Side-chain preferences of a nanobody modelled against a Yersinia phage protein

The starting design was a 126-residue nanobody that sat across helices and loops of a putative phage tail fiber assembly protein from Yersinia. All structures and binding outcomes described here were predicted by computation rather than measured.

Target sequence: MSHATDMIGALSDEIEGLEDKDDNIPEKLRTDLKAWKQYRVAVKNIDVSLAPNIEWPVSPEAALTEA

Starting nanobody: EVQLVESGGGLVQPGGSLRLSCAASGRTISDLVMAWYRQAPGKGRELVAGILLFDVTVYADSVKGRFTISRDNAKNTLYLQMNSLRPEDTAVYYCAALNPDYYRGRIFDEENFDYWGQGTLVTVSS

Computed backbone of the complex, before any changes:
Amino acid sequence: MSHATDMIGALSDEIEGLEDKDDNIPEKLRTDLKAWKQYRVAVKNIDVSLAPNIEWPVSPEAALTEA
Amino acid sequence: EVQLVESGGGLVQPGGSLRLSCAASGRTISDLVMAWYRQAPGKGRELVAGILLFDVTVYADSVKGRFTISRDNAKNTLYLQMNSLRPEDTAVYYCAALNPDYYRGRIFDEENFDYWGQGTLVTVSS
């Protein structure tokens, strides 16, 4: 599985675990999951007809390296 | 570290088929952007086909409908099925990979790929 798929799965499982215990869900978990899902959508929506001139979407981890 | 080893090249007549394999070691290929490049004598390297995250595939216009890129994650192997081969497909074919996790920019500029195989020669001649 790709790293992005692993991250989406891990964050989803963590949120579901907290919901099952009626615990508060940190907002960071929600925003991180949303960012990884948006990255997945961006990759899947790449216009492959532009190859080889394809710009790669910025992953949540790549976005953090500019901080 | 990723090591890539190509195989399956050879001499084939026009209209024939070959399947190239690229065996990877060092990490699972499902995390990587992978591609086949080729270099004909006296020419630069060019993208033939690529496979992105989530199995999104891309092809050069010159090979669309004839070549199919795929991967088998259980065998950690990338494939290129080449059908309806033509003399202009004659080249050394290279397997390449990059890790997209921290990547920015154009994905298929060859200088951006971190890992390359040794190449396998495909000759299409009558």

Residues are numbered sequentially along each chain, not by an antibody scheme. The binder's CDR1 met the target's N-terminus, while CDR2 set F54 against target A4, R40, V43 and K44. CDR3 ran along the target from P52 to E66, pairing backbones with I54 and W56. Binder V33, L52, L53, P100, Y103 and I107 surrounded target W56. Each step was compared with the parent, the best design up to that point.

The first step combined L to V at position 52, F to H at position 54 and I to H at position 107, and the modelled interaction became far weaker. The original side chains had covered target W56, the helix around V43, and I54. The variant could not be placed reliably, and the loss could not be assigned to any one replacement.

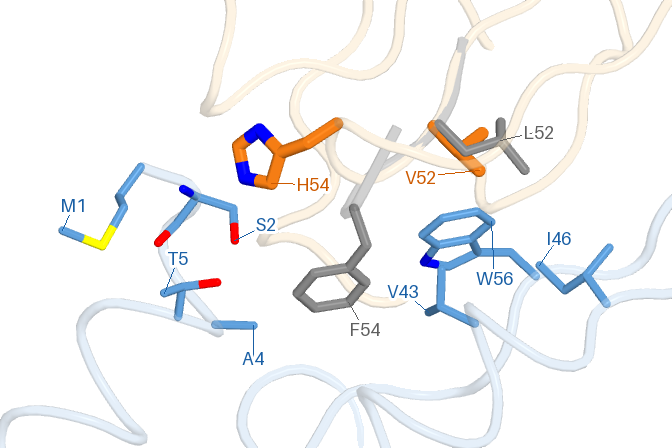
F to H at position 54 and L to V at position 52, overlaid on the parent's pose, with old side chains gray, new ones orange and target residues, including V43 and W56, blue. These views use one predicted model apiece and draw its polar contacts as dashes; the description keeps to bonds found in a majority of the models.

F to V at position 54, made alone, greatly weakened the modelled interaction. No dependable pose emerged, but valine was probably too short to span the helical surface that phenylalanine had covered.

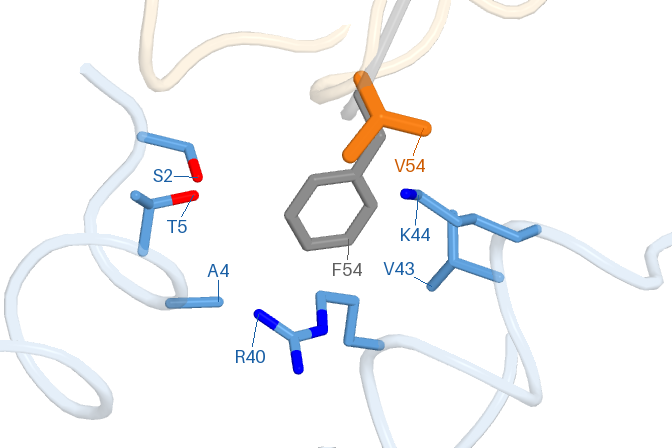
F to V at position 54, overlaid on the parent's pose near target R40, V43 and K44.

With D to E at position 101, the modelled interaction was essentially unchanged, and the parent was retained. Glutamate kept the packing against target H3 and the backbone hydrogen bond to target S59. It added contact with target E61, but the two negative charges remained close.

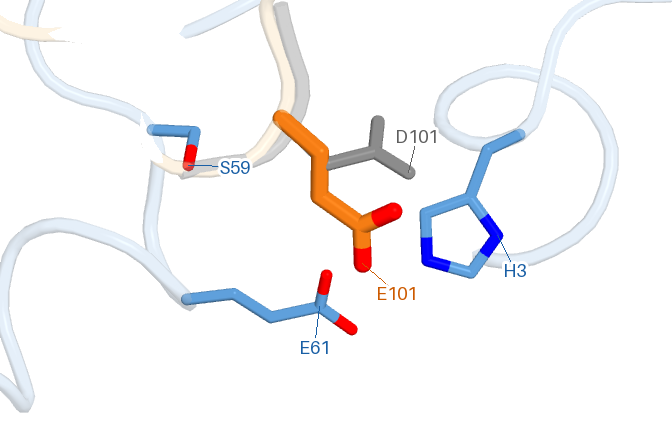
D to E at position 101, with target H3, S59 and E61.

L to H at position 52 made the modelled interaction much weaker. Leucine had rested against target W56, and the variant had no reliable placement. A polar ring may have been a poor substitute in this hydrophobic cluster.

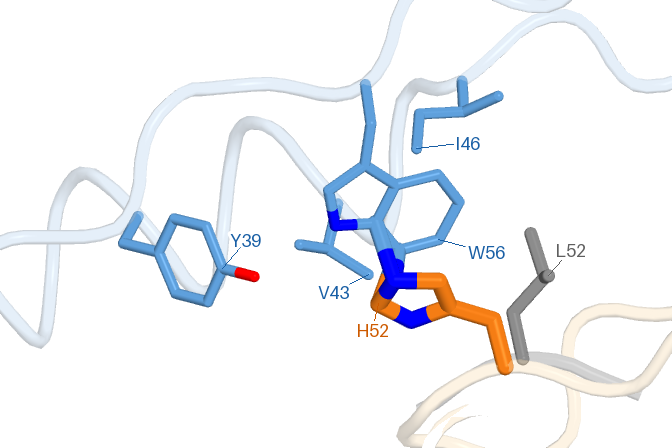
L to H at position 52, with target Y39, V43, I46 and W56.

The modelled interaction weakened with G to L at position 105. Glycine had formed a backbone hydrogen bond with target W56. The variant's pose was uncertain, but a bulky side chain could have hindered the close approach of the two backbones.

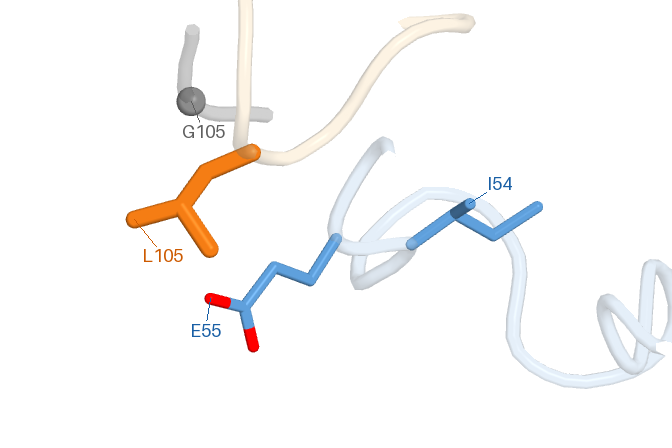
G to L at position 105, beside target I54 and E55.

R to A at position 104 also gave a weaker modelled interaction. Arginine had hydrogen-bonded to the backbone of target A62 and formed a salt bridge with target E66. Alanine's methyl group can do neither, which may explain why no convincing pose was found.

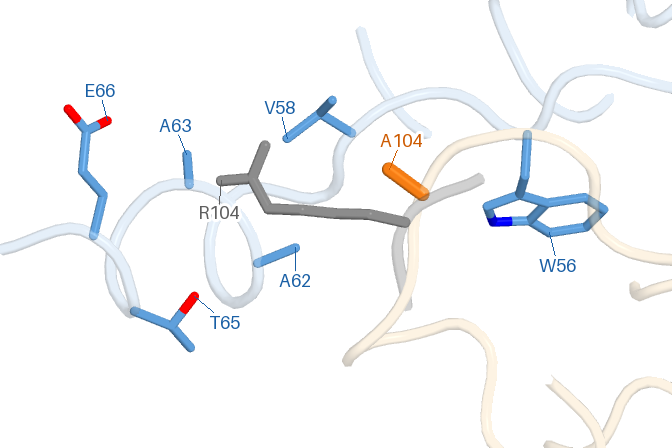
R to A at position 104, near target A62, T65 and E66.

Y to G at position 102 strengthened the modelled interaction, and this variant became the parent. Tyrosine had lain against target E61 and T65, whereas glycine only grazed target S59 and A62. Binder R104 gained packing with target A62, while binder L53 and F54 lost contact with target Y39 and A4, respectively, and binder D101 lost its hydrogen bond to target S59. The contacts did not explain the gain, although removing the ring may have let the loop settle more comfortably.

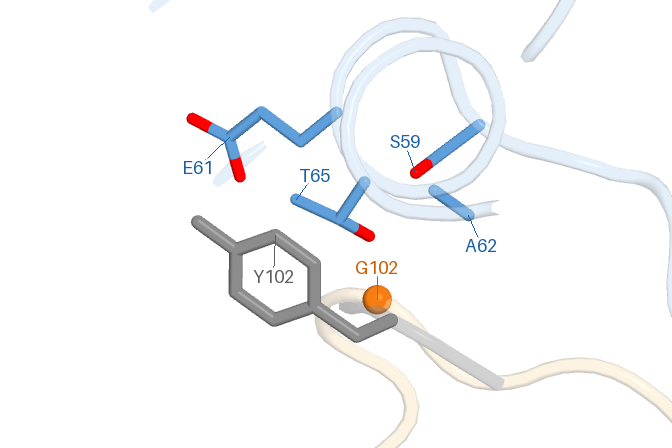
Y to G at position 102, with target S59, E61, A62 and T65.

After L to K at position 52, the modelled interaction was far weaker. No trustworthy pose remained. Putting a charge where leucine had met target W56 would probably be costly, since lysine would have to shed water among nonpolar neighbours.

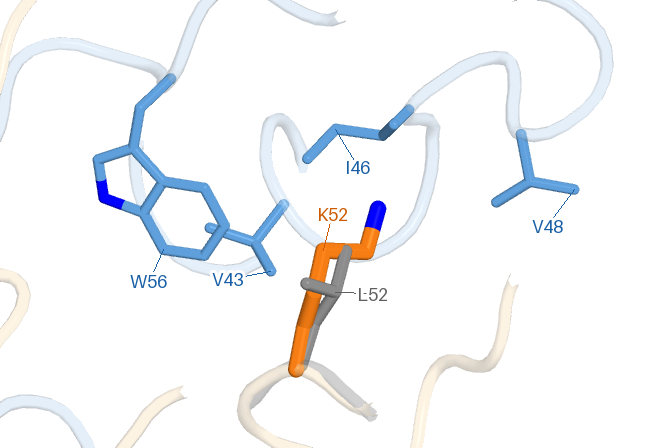
L to K at position 52, overlaid on the parent's pose near target I46, V48 and W56.

The next step joined L to W at position 52, F to G at position 54 and R to Q at position 104, and it sharply weakened the modelled interaction. The parent's residues had touched target W56, the helix around V43, and A62, respectively. With the variant's placement unresolved, possible crowding by tryptophan could not be separated from loss of the phenyl ring or the arginine.

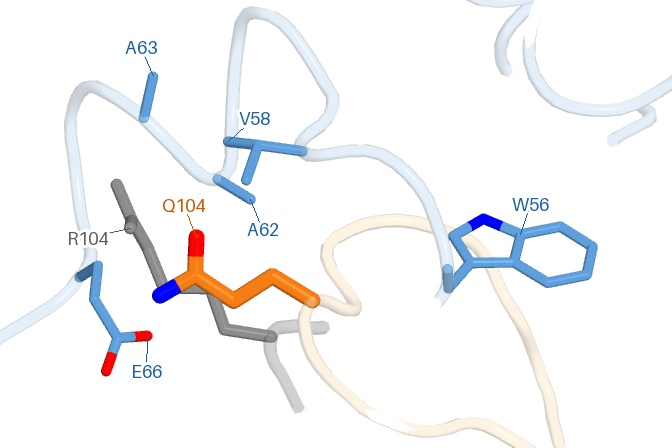
R to Q at position 104, near target V58, A62 and E66.

G to P at position 105 left the modelled interaction much weaker. The variant had no clear pose. Proline lacks an amide hydrogen and restricts the backbone, and either property could have disrupted the pairing that glycine made with target W56.

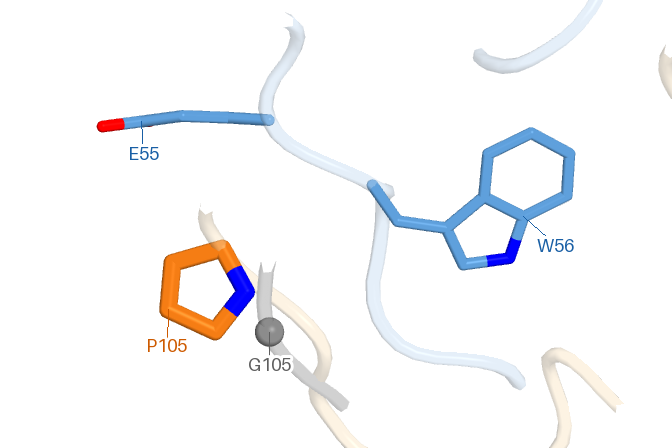
G to P at position 105, beside target E55 and W56.

A stronger modelled interaction followed Y to F at position 103, and the replacement was carried forward. Both rings lay against target W56, so the contacts showed no obvious cause. Removing the hydroxyl may have avoided the partial burial of a polar group that had no partner.

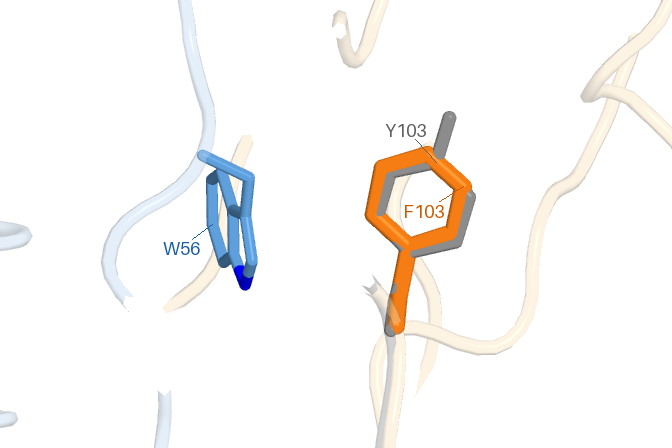
Y to F at position 103, beside target W56.

F to D at position 54 weakened the modelled interaction severely. Phenylalanine had covered target R40, V43 and K44, but aspartate merely brushed K44, and binder S30 lost its hydrogen bond to target M1. Despite its positive charges, this patch appeared to favor a ring lying on the valine and the nonpolar stems of the basic side chains.

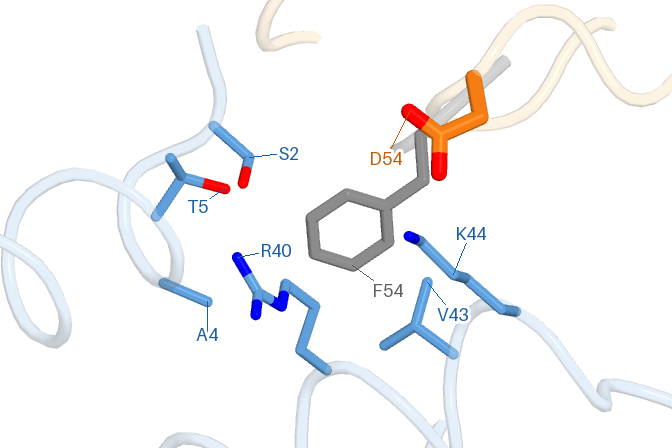
F to D at position 54, near target R40, V43 and K44.

Together, D to M at position 31, G to Q at position 102 and F to L at position 108 made the modelled interaction stronger, and all three entered the parent. Methionine, like aspartate before it, scarcely reached target M1 and S2. Glutamine gained packing against target E61, and leucine preserved the contacts with target P52 and I54. Binder D101 recovered its backbone hydrogen bond to target S59, while binder R104 lost its packing with target A62. No replacement could be credited individually.

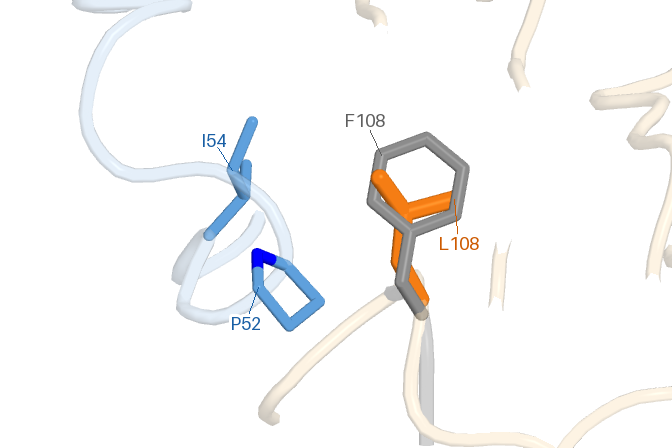
F to L at position 108, with target P52 and I54.

The modelled interaction became far weaker with L to P at position 108. Leucine had sat against target P52 and I54, and the variant could not be positioned with confidence. Proline may have both reduced that packing and distorted the adjacent backbone pairing between binder I107 and target I54.

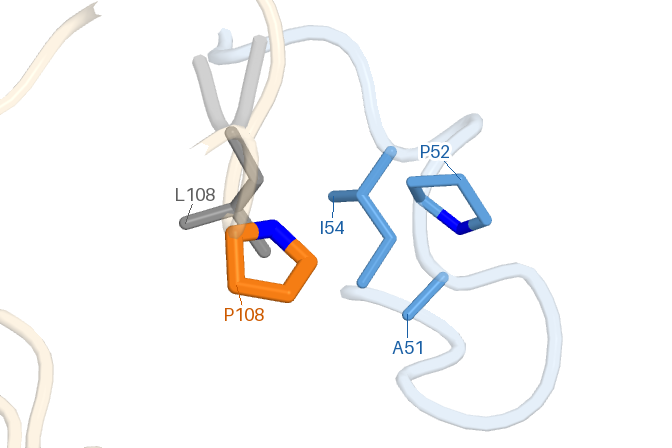
L to P at position 108, with target A51, P52 and I54.

T to I at position 28 made no appreciable difference to the modelled interaction and was not kept. Threonine had only skimmed target M1, and isoleucine made no consistent contact, as expected of a position at the rim.

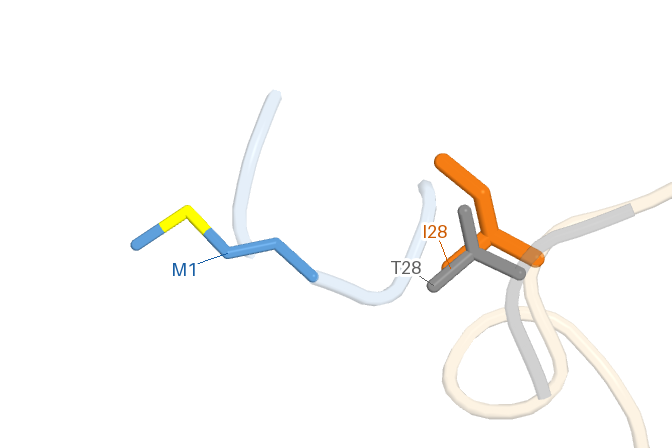
T to I at position 28, near target M1.

Combining S to I at position 30, F to Y at position 54 and L to D at position 108 produced a much weaker modelled interaction. Serine had hydrogen-bonded to the backbone of target M1, while the other two replacements put polar groups at sites of nonpolar packing, around target V43 and P52. The variant lacked a credible pose, and any of the three could have contributed.

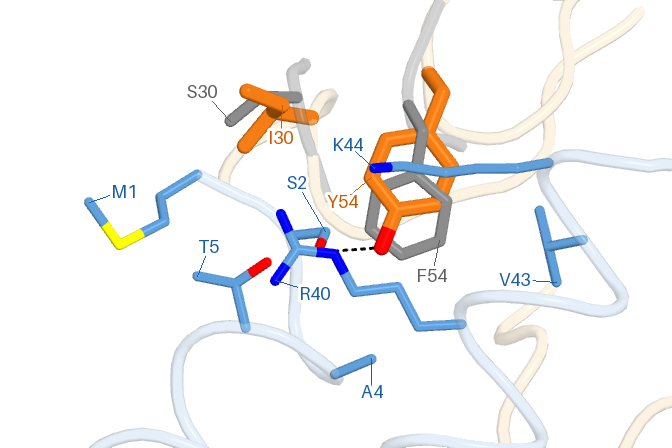
F to Y at position 54 and S to I at position 30, near target M1, R40, V43 and K44.

R to L at position 104 weakened the modelled interaction. In this parent, arginine had hydrogen-bonded to the backbones of target A62 and T65 and touched target A67. Leucine lay instead against target V58 and A62, and binder Q102 lost contact with target E61. The new packing apparently did not make up for the lost hydrogen bonds.

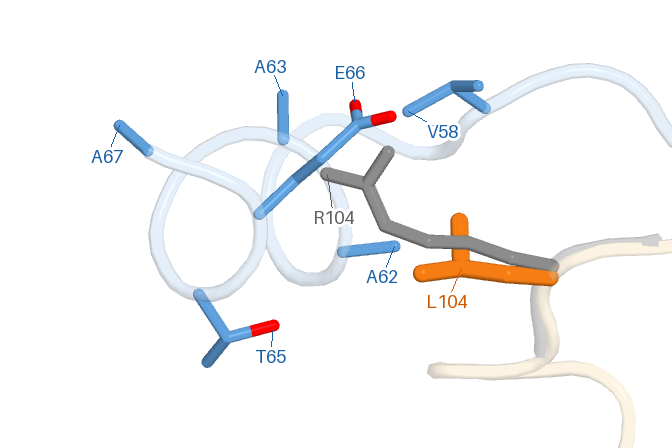
R to L at position 104, near target V58, A62, T65 and A67.

The best design therefore carried D to M at position 31, Y to Q at position 102 (by way of glycine), Y to F at position 103 and F to L at position 108. Its modelled interaction was far stronger than that of the starting design, and its interface was predicted with moderate confidence.

Final nanobody: EVQLVESGGGLVQPGGSLRLSCAASGRTISMLVMAWYRQAPGKGRELVAGILLFDVTVYADSVKGRFTISRDNAKNTLYLQMNSLRPEDTAVYYCAALNPDQFRGRILDEENFDYWGQGTLVTVSS

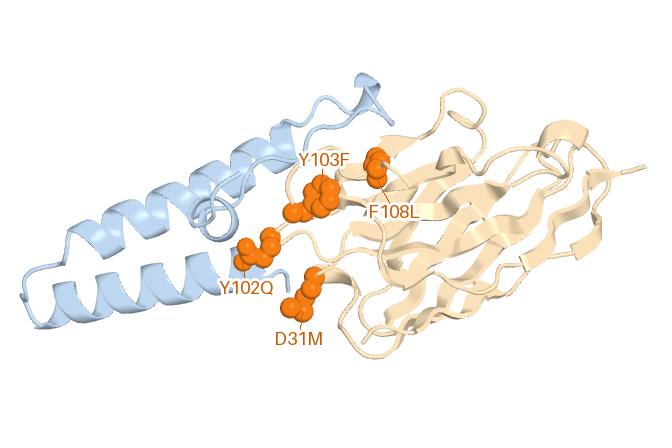
The whole final complex, with the target pale blue, the binder pale orange and side chains that differ from the start as orange spheres.

Overall, the predictions favored a binder that enclosed target W56 in nonpolar side chains, supplied here by L52, L53, P100, F103 and I107. Leucine was much preferred to histidine or lysine at binder position 52, and phenylalanine did better than tyrosine at 103. Against the target helix bearing R40, V43 and K44, they favored phenylalanine at binder position 54, where valine and aspartate both fared very poorly.

Elsewhere in CDR3, the predictions favored glycine at 105 for backbone pairing, arginine at 104 for hydrogen bonds to the target's C-terminal backbone, and leucine or phenylalanine at 108 over target P52 and I54. Binder position 102 did better with glycine than with tyrosine and also accommodated glutamine, while positions 28, 31 and 101 tolerated the replacements tried. The changes to avoid, on these predictions, were charged or polar groups in the nonpolar patches, loss of the ring at 54 or the arginine at 104, bulk at 105, and proline where CDR3 ran alongside the target's backbone.